The target is a tetratricopeptide repeat protein from Flavobacteriales, possibly just one domain of it. The site was a mostly helical surface with a hydrophobic patch and charged residues in the neighboring loops, and the binder was a 63-residue minibinder that met it with two helices. All structures here were computer models of the pair, and all outcomes were predictions drawn from them, not measurements.

Target sequence: MAINFISEEEKNDFWTLSNTIQAGNYEEALQLSKALLEKFPNNKAIYHNQIGAMIYLSKRDYWGATHHYSKALEYGFDADVCEDNIWESAVDSYKSLIDCEAGFCKIMITATQEFIPANDLVEKYENLFPSGKYVEEAKELNYIFNLTKELQDNNNYTSSALNQNYSGKYPNGKHHEVVTALAGIIDNNS

Starting binder: SSLSTKEQLEALMESYKEQYNALKEKLKKSDDEDDKTDIRYQMQKLRDKMREIYLEIQREAKR

This is the structural model for those sequences.
């Protein structure tokens, strides 16, 4: 995407931001990106995307990142780039919750009274991109997470029930590792 | 008598669970995106600490 700066000031500020990112100073780059958004709203789509990326890198806040990527998309930023960024955030959001020791995941579930991994970003992806690059993967993941919630709500939450339902719906499914991780959490239920 | 190492770690874990849940409630009430990012960042740091304690409890159980 070509950037049409309205002034030498905007061009210089953007160059400073780019150098700050290259130096790996993502918290500083976040503040610079916010300043650019406020000062130069003609390019707000670009700066929302940059804010999203800096939140993603500096804070590991996939929800905050997706909020800004969604704004960037709404304001006309490159839809292909927004799709990839939103999908990456959705993937990392659920992996950050289930890619741990099963016993620790159980402790967090017990402590928070909420089991369901953060599938809200996978659902948001599917809603934003119903014919998108990752839509079939999103449908499988949403089925798995919604199935897990339904089984939990009905006191029928067993690894056998989860595996049987997933294999029945998706016999050639690509997310057996997610089902295996959730099943491990269930089986560590002692 | 005094608390064992495992009991001390379990007490610390319970304290962190309470702090985590307090932040979770604060997050639900927030309507400012920067505030939400700050709260989520604090929750992630607590989760990391809780995981470290969990692993230490597992090591004590293997002794």
């Amino acid at each position: 995407m070509a950037i049409n700066f309205i002034s030498e000031e905007e061009k210089n500020d953007f160059w400073t931001l780019s150098n700050t990112i290259q130096a790996g100073n993502y918290e500083e780059a976040l503040q610079l990106s916010k300043a650019l958004l406020e000062k130069f709203p003609n390019n707000k789509a670009i700066y929302h995307n940059q804010i999203g990326a800096m939140i993603y890198l500096s804070k590991r806040d996939y929800w905050g990142a997706t909020h800004h990527y969604s704004k960037a998309l709404e304001y006309g930023f490159d839809a292909d780039v927004c799709e990839d960024n939103i999908w990456e955030s959705a993937v990392d959001s659920y992996k950050s919750l289930i890619d741990c020791e099963a016993g620790f995941c159980k402790i967090m579930i017990t402590a928070t009274q909420e089991f369901i991994p953060a599938n809200d970003l996978v659902e948001k992806y599917e809603n934003l991109f119903p014919s998108g690059k990752y839509v079939e993967e999103a449908k499988e993941l949403n089925y798995i997470f919604n199935l897990t919630k339904e089984l939990q709500d009905n006191n029928n939450y067993t690894s056998s029930a989860l595996n049987q339902n997933y294999s029945g719906k998706y016999p050639n499914g690509k997310h057996h590792e997610v089902v295996t991780a959730l099943a491990g959490i269930i089986d560590n239920n002692s | 008598s005094s608390l064992s190492t495992k009991e001390q770690l379990e007490a610390l874990m319970e304290s962190y669970k309470e702090q985590y849940n307090a932040l979770k409630e604060k997050l639900k009430k927030s309507d400012d995106e920067d505030d939400k990012t700050d709260i989520r960042y604090q929750m992630q740091k607590l989760r990391d600490k809780m995981r470290e304690i969990y692993l230490e409890i597992q090591r004590e159980a293997k002794r």

In the starting model, the binder's first helix lay along the target's M108, A111, T112 and E114. Its second helix ran from the polar region around the target's K59, D61 and H67 to the hydrophobic F104 and I107, with E101 alongside.

The first mutant, R47I in the second helix, ranked lower than the starting design. The arginine had rested against the target's F104 and hydrogen-bonded to the backbone of L97. Isoleucine touched F104 and M108 but could not make that bond, and the binder's R51 lost its salt bridge to the target's E101. The added hydrophobic contact apparently did not cover those losses.

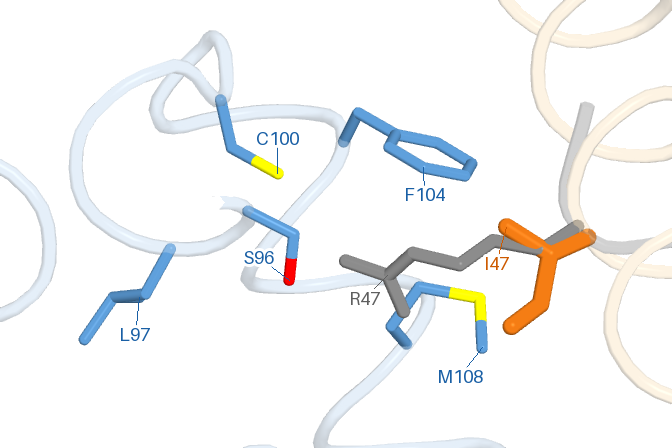
R47I beside the target's L97, F104 and M108, with the old side chain in gray, the new one in orange and target residues in blue. Throughout, dashed lines are the polar contacts of just the one model drawn; only those that persist from model to model count as bonds in the text.

T37H, earlier in the same helix, was also inferior by the score. Threonine had sat against the target's K59 and D61, hydrogen-bonding to the latter. Histidine lay against W63, G64 and H67 instead, and the binder's D34 traded a salt bridge with the target's K34 for a hydrogen bond to H67. The ring was probably too large for the threonine's spot.

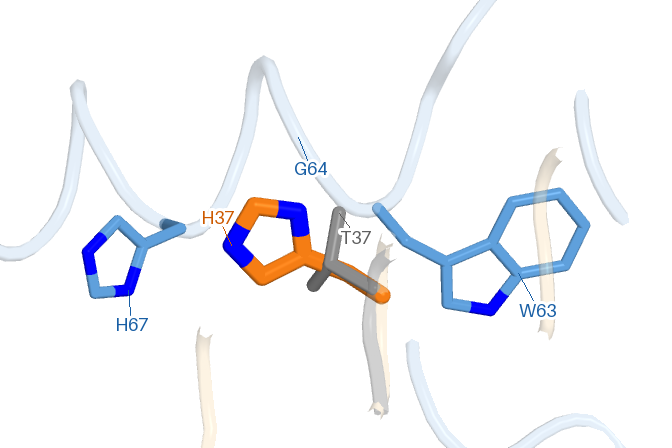
T37H with the target's W63, G64 and H67, the old binder overlaid on the new pose.

M13F, in the first helix, was predicted to boost binding. Methionine had made no consistent contact, whereas phenylalanine reached the target's I107, plausibly adding a rigid nonpolar surface at the edge of the hydrophobic patch. The binder's Y20 also moved from M108 to a hydrogen bond with E114, and its Q44 bonded to the backbone of K59. This became the best design so far, and the following mutants carried F13.

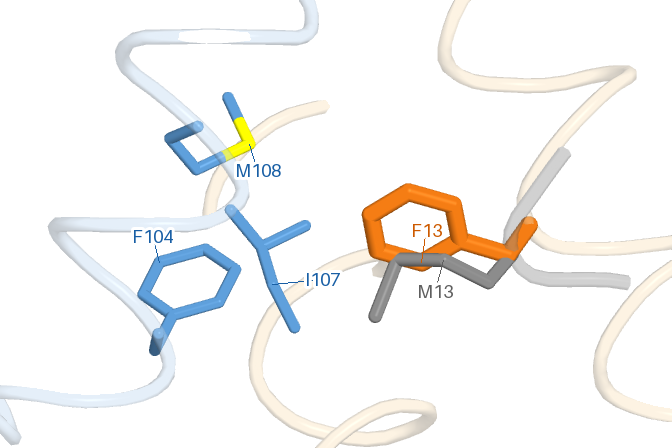
M13F near the target's F104, I107 and M108.

R47W ranked worse than that design. By now the arginine lay against the target's F104 and M108, and tryptophan kept both while adding L97. However, the binder's Y20 let go of E114 and its Q44 lost the bond to K59. The bulky ring may have gained local contact at the expense of the fit elsewhere.

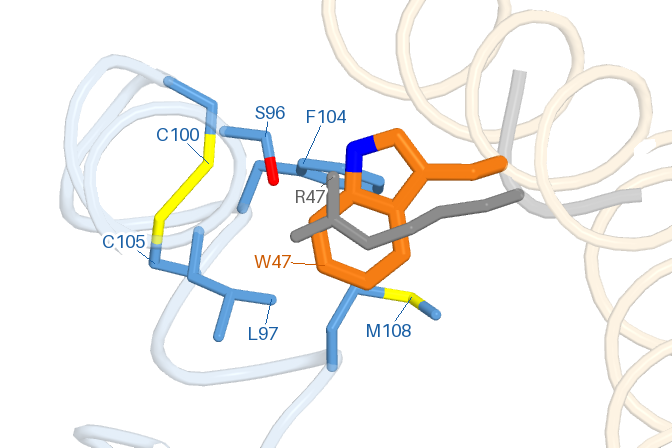
R47W among the target's L97, F104 and M108.

F13A was predicted to diminish binding sharply. Alanine was too short to reach the target's I107, and the binder's R47 and M50 both came away from F104. This suggested that the phenylalanine also helped seat its neighbors on the patch.

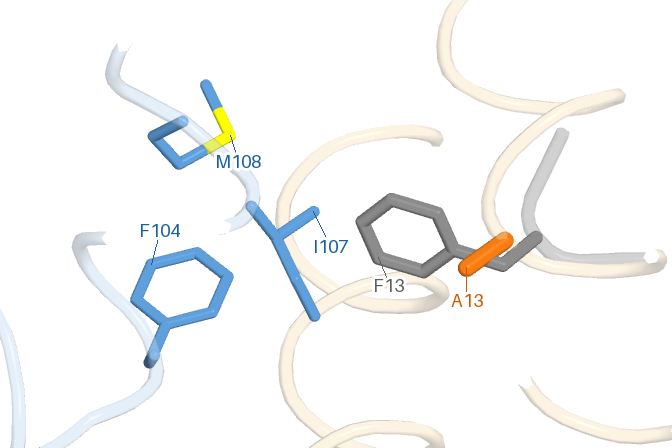
F13A facing the target's F104, I107 and M108.

With R40P, in the second helix, the design ranked far lower. Arginine had formed a salt bridge with the target's D61 while lying against W63. Proline kept only the W63 contact, the binder shifted, and its E33 and D34 lost their partners, H67 and K34. Proline removes the charge and also tends to bend a helix, so either effect could have contributed.

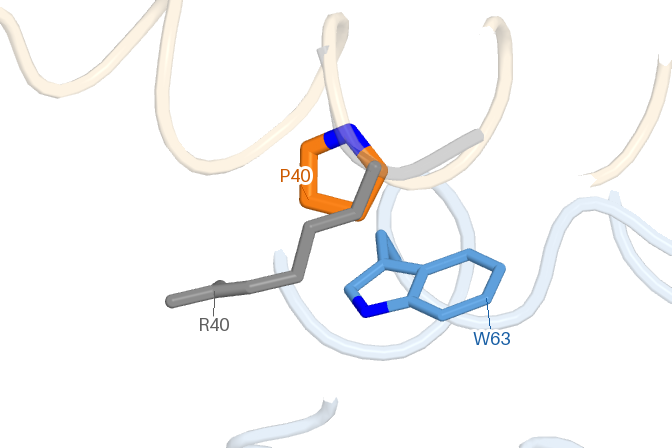
R40P next to the target's W63, the old binder overlaid on the new pose.

F13P was likewise far inferior by the score. Position 13 lost its hold on the target's I107, and although the binder's Q8 and L9 picked up I107 and A111, they did not make up for it. As with alanine, the missing ring was a likely cause, here perhaps compounded by a distorted helix.

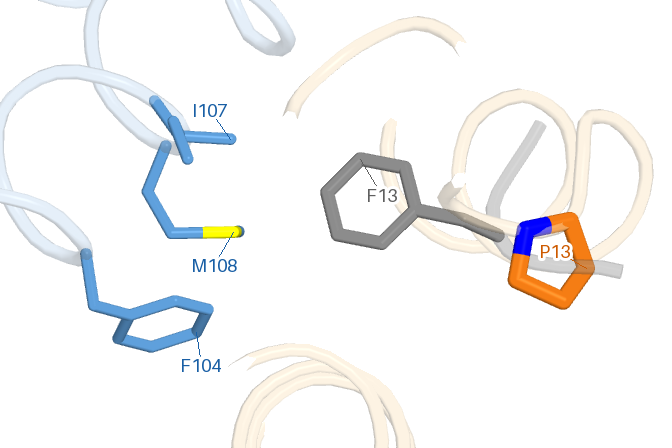
F13P with the target's F104, I107 and M108.

R51Q, in the second helix, ranked worse. Arginine had paired with the target's E101 and leaned on F104. Glutamine stayed on F104 but replaced the salt bridge with a hydrogen bond to the E101 backbone, and the binder's K17 and N21 lost touch with A111. A neutral amide seemed a poor substitute for a positive charge beside this glutamate.

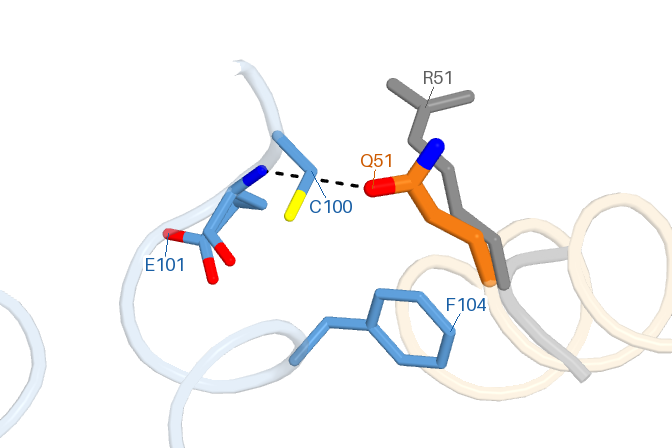
R51Q by the target's C100, E101 and F104.

K24R, in the first helix, was predicted to diminish binding. Lysine had both hydrogen-bonded to the backbone of the target's T112 and formed a salt bridge with E114. Arginine kept the first link but not the second, and the binder's N21 lost its bond to A111. The charge was unchanged, so the broader tip of arginine may have fitted less well.

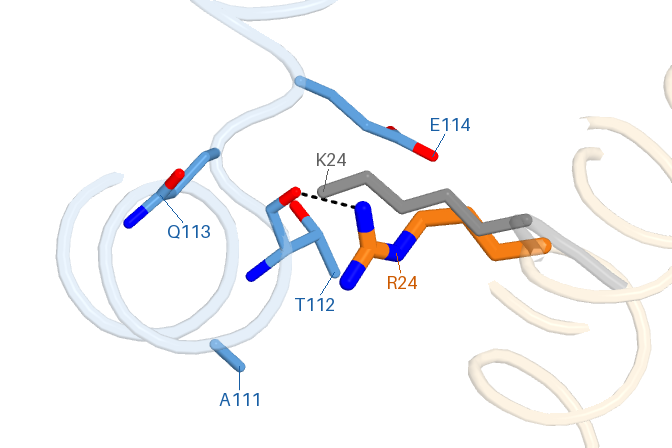
K24R alongside the target's A111, T112 and E114.

R47N ranked lower too. Asparagine still touched the target's F104 but fell short of M108, and the binder's Y20 moved from E114 to M108. With branched, aromatic and short polar replacements all inferior, the position appeared to suit arginine's combination of length, flexibility and charge.

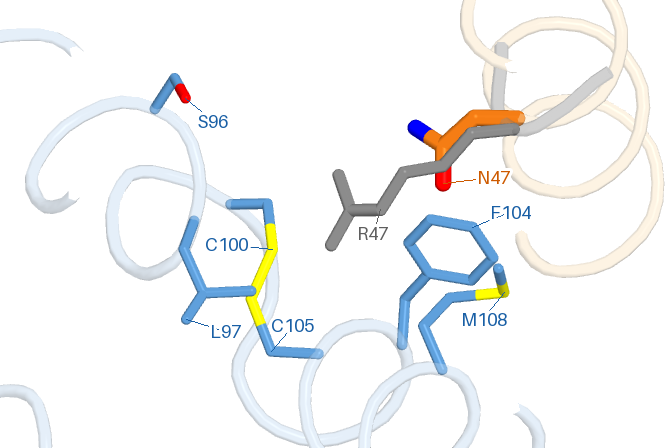
R47N near the target's L97, F104 and M108.

R40Q ranked far worse, and the binder could no longer be placed on the target with confidence. Glutamine is comfortable in a helix but cannot form a salt bridge with the target's D61. Taken with the proline result, this pointed to the loss of arginine itself, and probably its charge, as a serious cost.

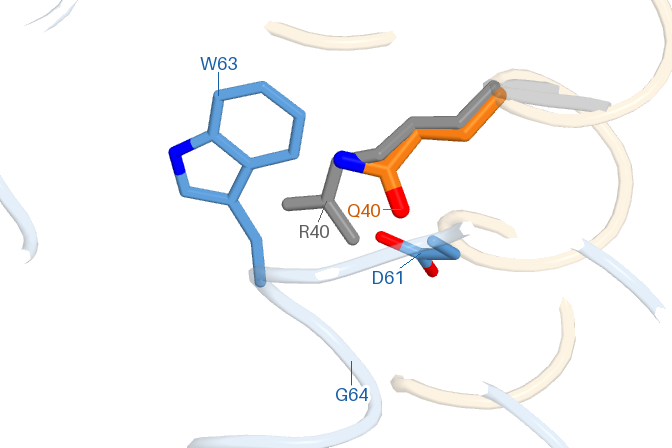
R40Q with the target's D61, W63 and G64, the variant overlaid on the earlier design's pose.

Y54F, late in the second helix, was inferior by the score. Both rings lay against the target's G103, F104 and I107. Only the hydroxyl had been removed, and the contacts did not explain why that mattered.

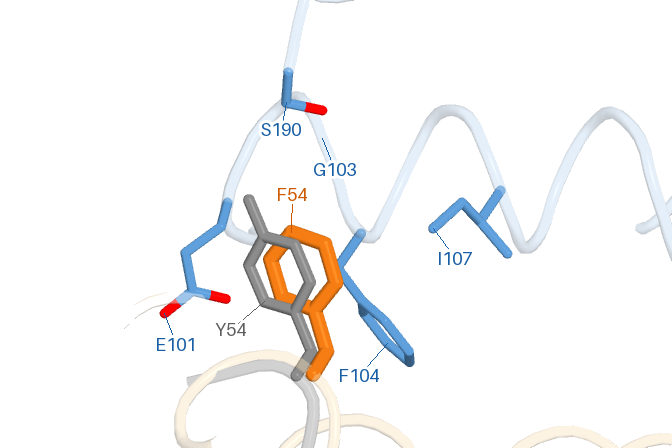
Y54F against the target's G103, F104 and I107.

For T37N, the prediction was greatly diminished binding, with no reliable placement of the binder. Threonine had offered the target's D61 a hydroxyl while fitting snugly against K59. Asparagine and histidine can both donate hydrogen bonds, so the position seemed to depend on threonine's compact shape as well as its polarity.

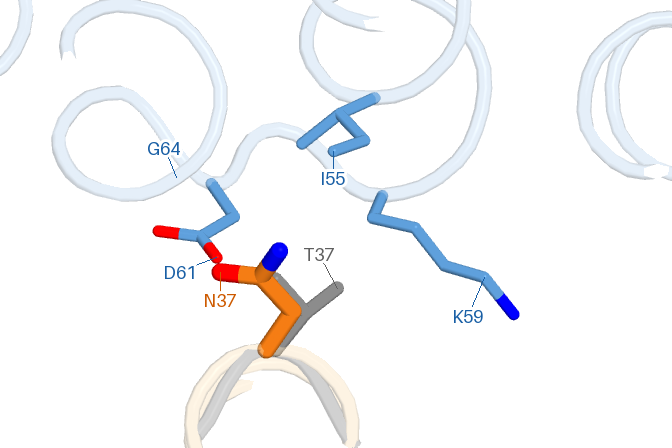
T37N near the target's I55, K59 and D61, the variant overlaid on the earlier design's pose.

Y54Q ranked far lower. The ring that had covered the target's G103, F104 and I107 gave way to a flexible polar chain, and where the binder sat became uncertain. Since phenylalanine had cost less, the aromatic ring was probably the larger part of what tyrosine supplied.

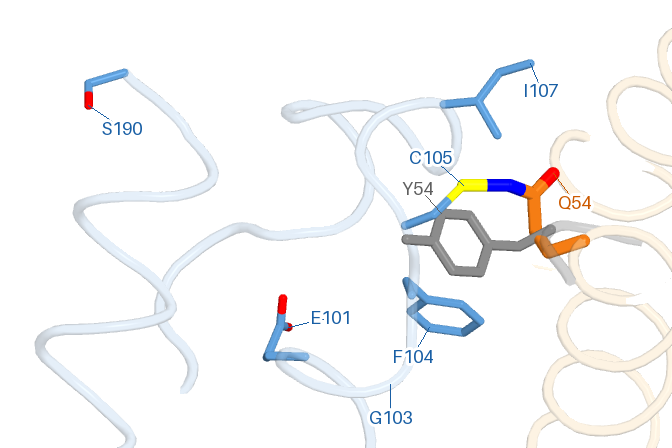
Y54Q with the target's G103, F104 and I107.

K24P was predicted to diminish binding. Proline made no lasting contact, giving up both the bond to the target's T112 and the salt bridge to E114. The binder's R47 paired with E114 instead, but that was not enough. Both replacements at position 24 had thus lost its own link to that glutamate.

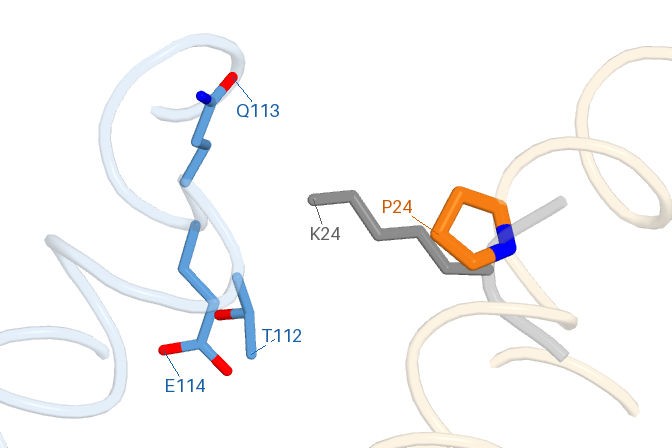
K24P beside the target's T112, Q113 and E114.

E33G, early in the second helix, ranked worse. Glutamate had rested on the target's H67, which glycine could not reach, and the binder's Q44 lost its bonds to the backbone of K59 and R60. Glycine may also have loosened the helix.

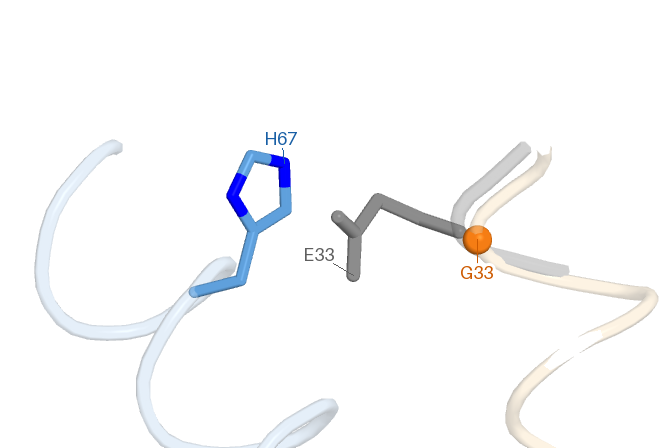
E33G near the target's H67.

R51I was far inferior by the score. Isoleucine touched the target's M108 in place of E101 and F104, and the binder's M50 and L55 lost F104 and E101, respectively. Glutamine had kept a polar link to E101 and suffered less, which suggested that this position needed to engage that residue as well as the hydrophobic patch.

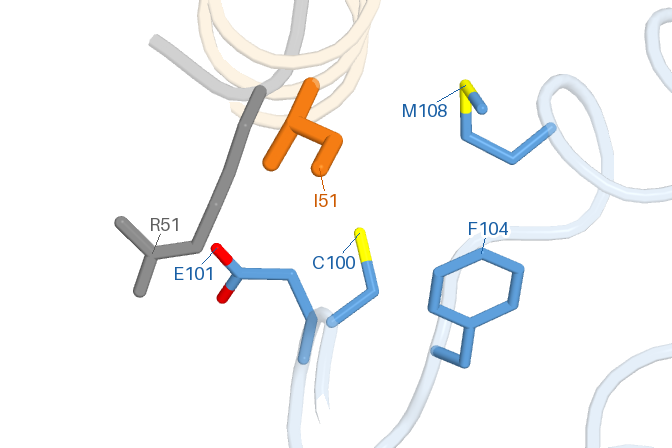
R51I among the target's E101, F104 and M108.

Q44N, in the middle of the second helix, ranked higher and became the best design so far. Glutamine had hydrogen-bonded to the backbone of the target's K59 and R60 and made further contact with R60, including another hydrogen bond. Asparagine kept only the backbone bonds, while the binder's R47 gained contact with L97. The shorter amide may have held those bonds with less freedom to move, though the contacts alone did not settle the reason.

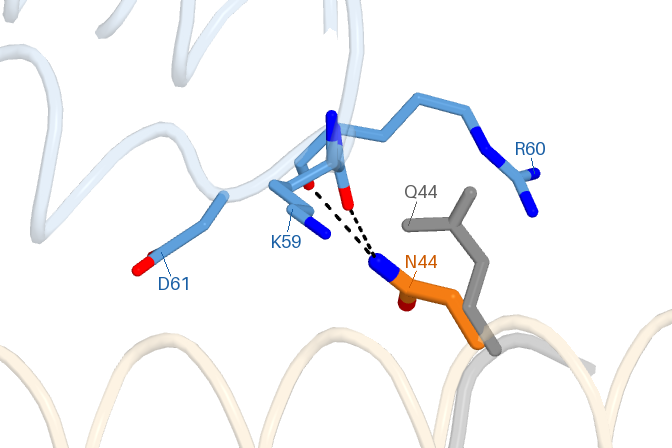
Q44N with the target's K59, R60 and D61.

The best design overall carried M13F and Q44N. It ranked far better than the starting binder, and its interface was modeled with confidence.

Final binder: SSLSTKEQLEALFESYKEQYNALKEKLKKSDDEDDKTDIRYQMNKLRDKMREIYLEIQREAKR

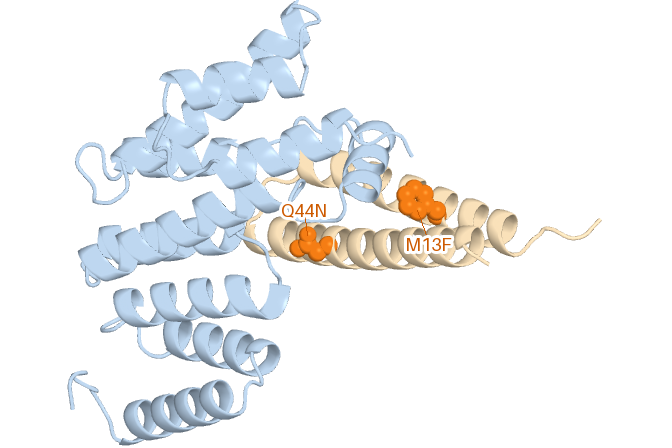
The whole final complex, with the target in pale blue, the binder in pale orange and side chains that differ from the start as orange spheres.

For this target, the predictions favored aromatic side chains over the hydrophobic patch: the binder's F13 on I107 and its Y54 across G103, F104 and I107, with the long R47 and M50 covering F104 and M108. Around the patch they favored positive charges matched to the target's acidic residues, namely R40 to D61, R51 to E101 and K24 beside E114. Near the target's K59, R60 and D61 they favored compact polar groups, with T37 bonding to D61 and N44 to the backbone, while E33 was better kept against H67.

The changes to avoid, going by the same predictions, were proline or glycine at these helical positions, removing either aromatic ring, enlarging T37, and trading the interface arginines for neutral or hydrophobic side chains. Even the conservative swaps K24R and Y54F ranked lower, and extra contacts at one position were no guarantee of a better design.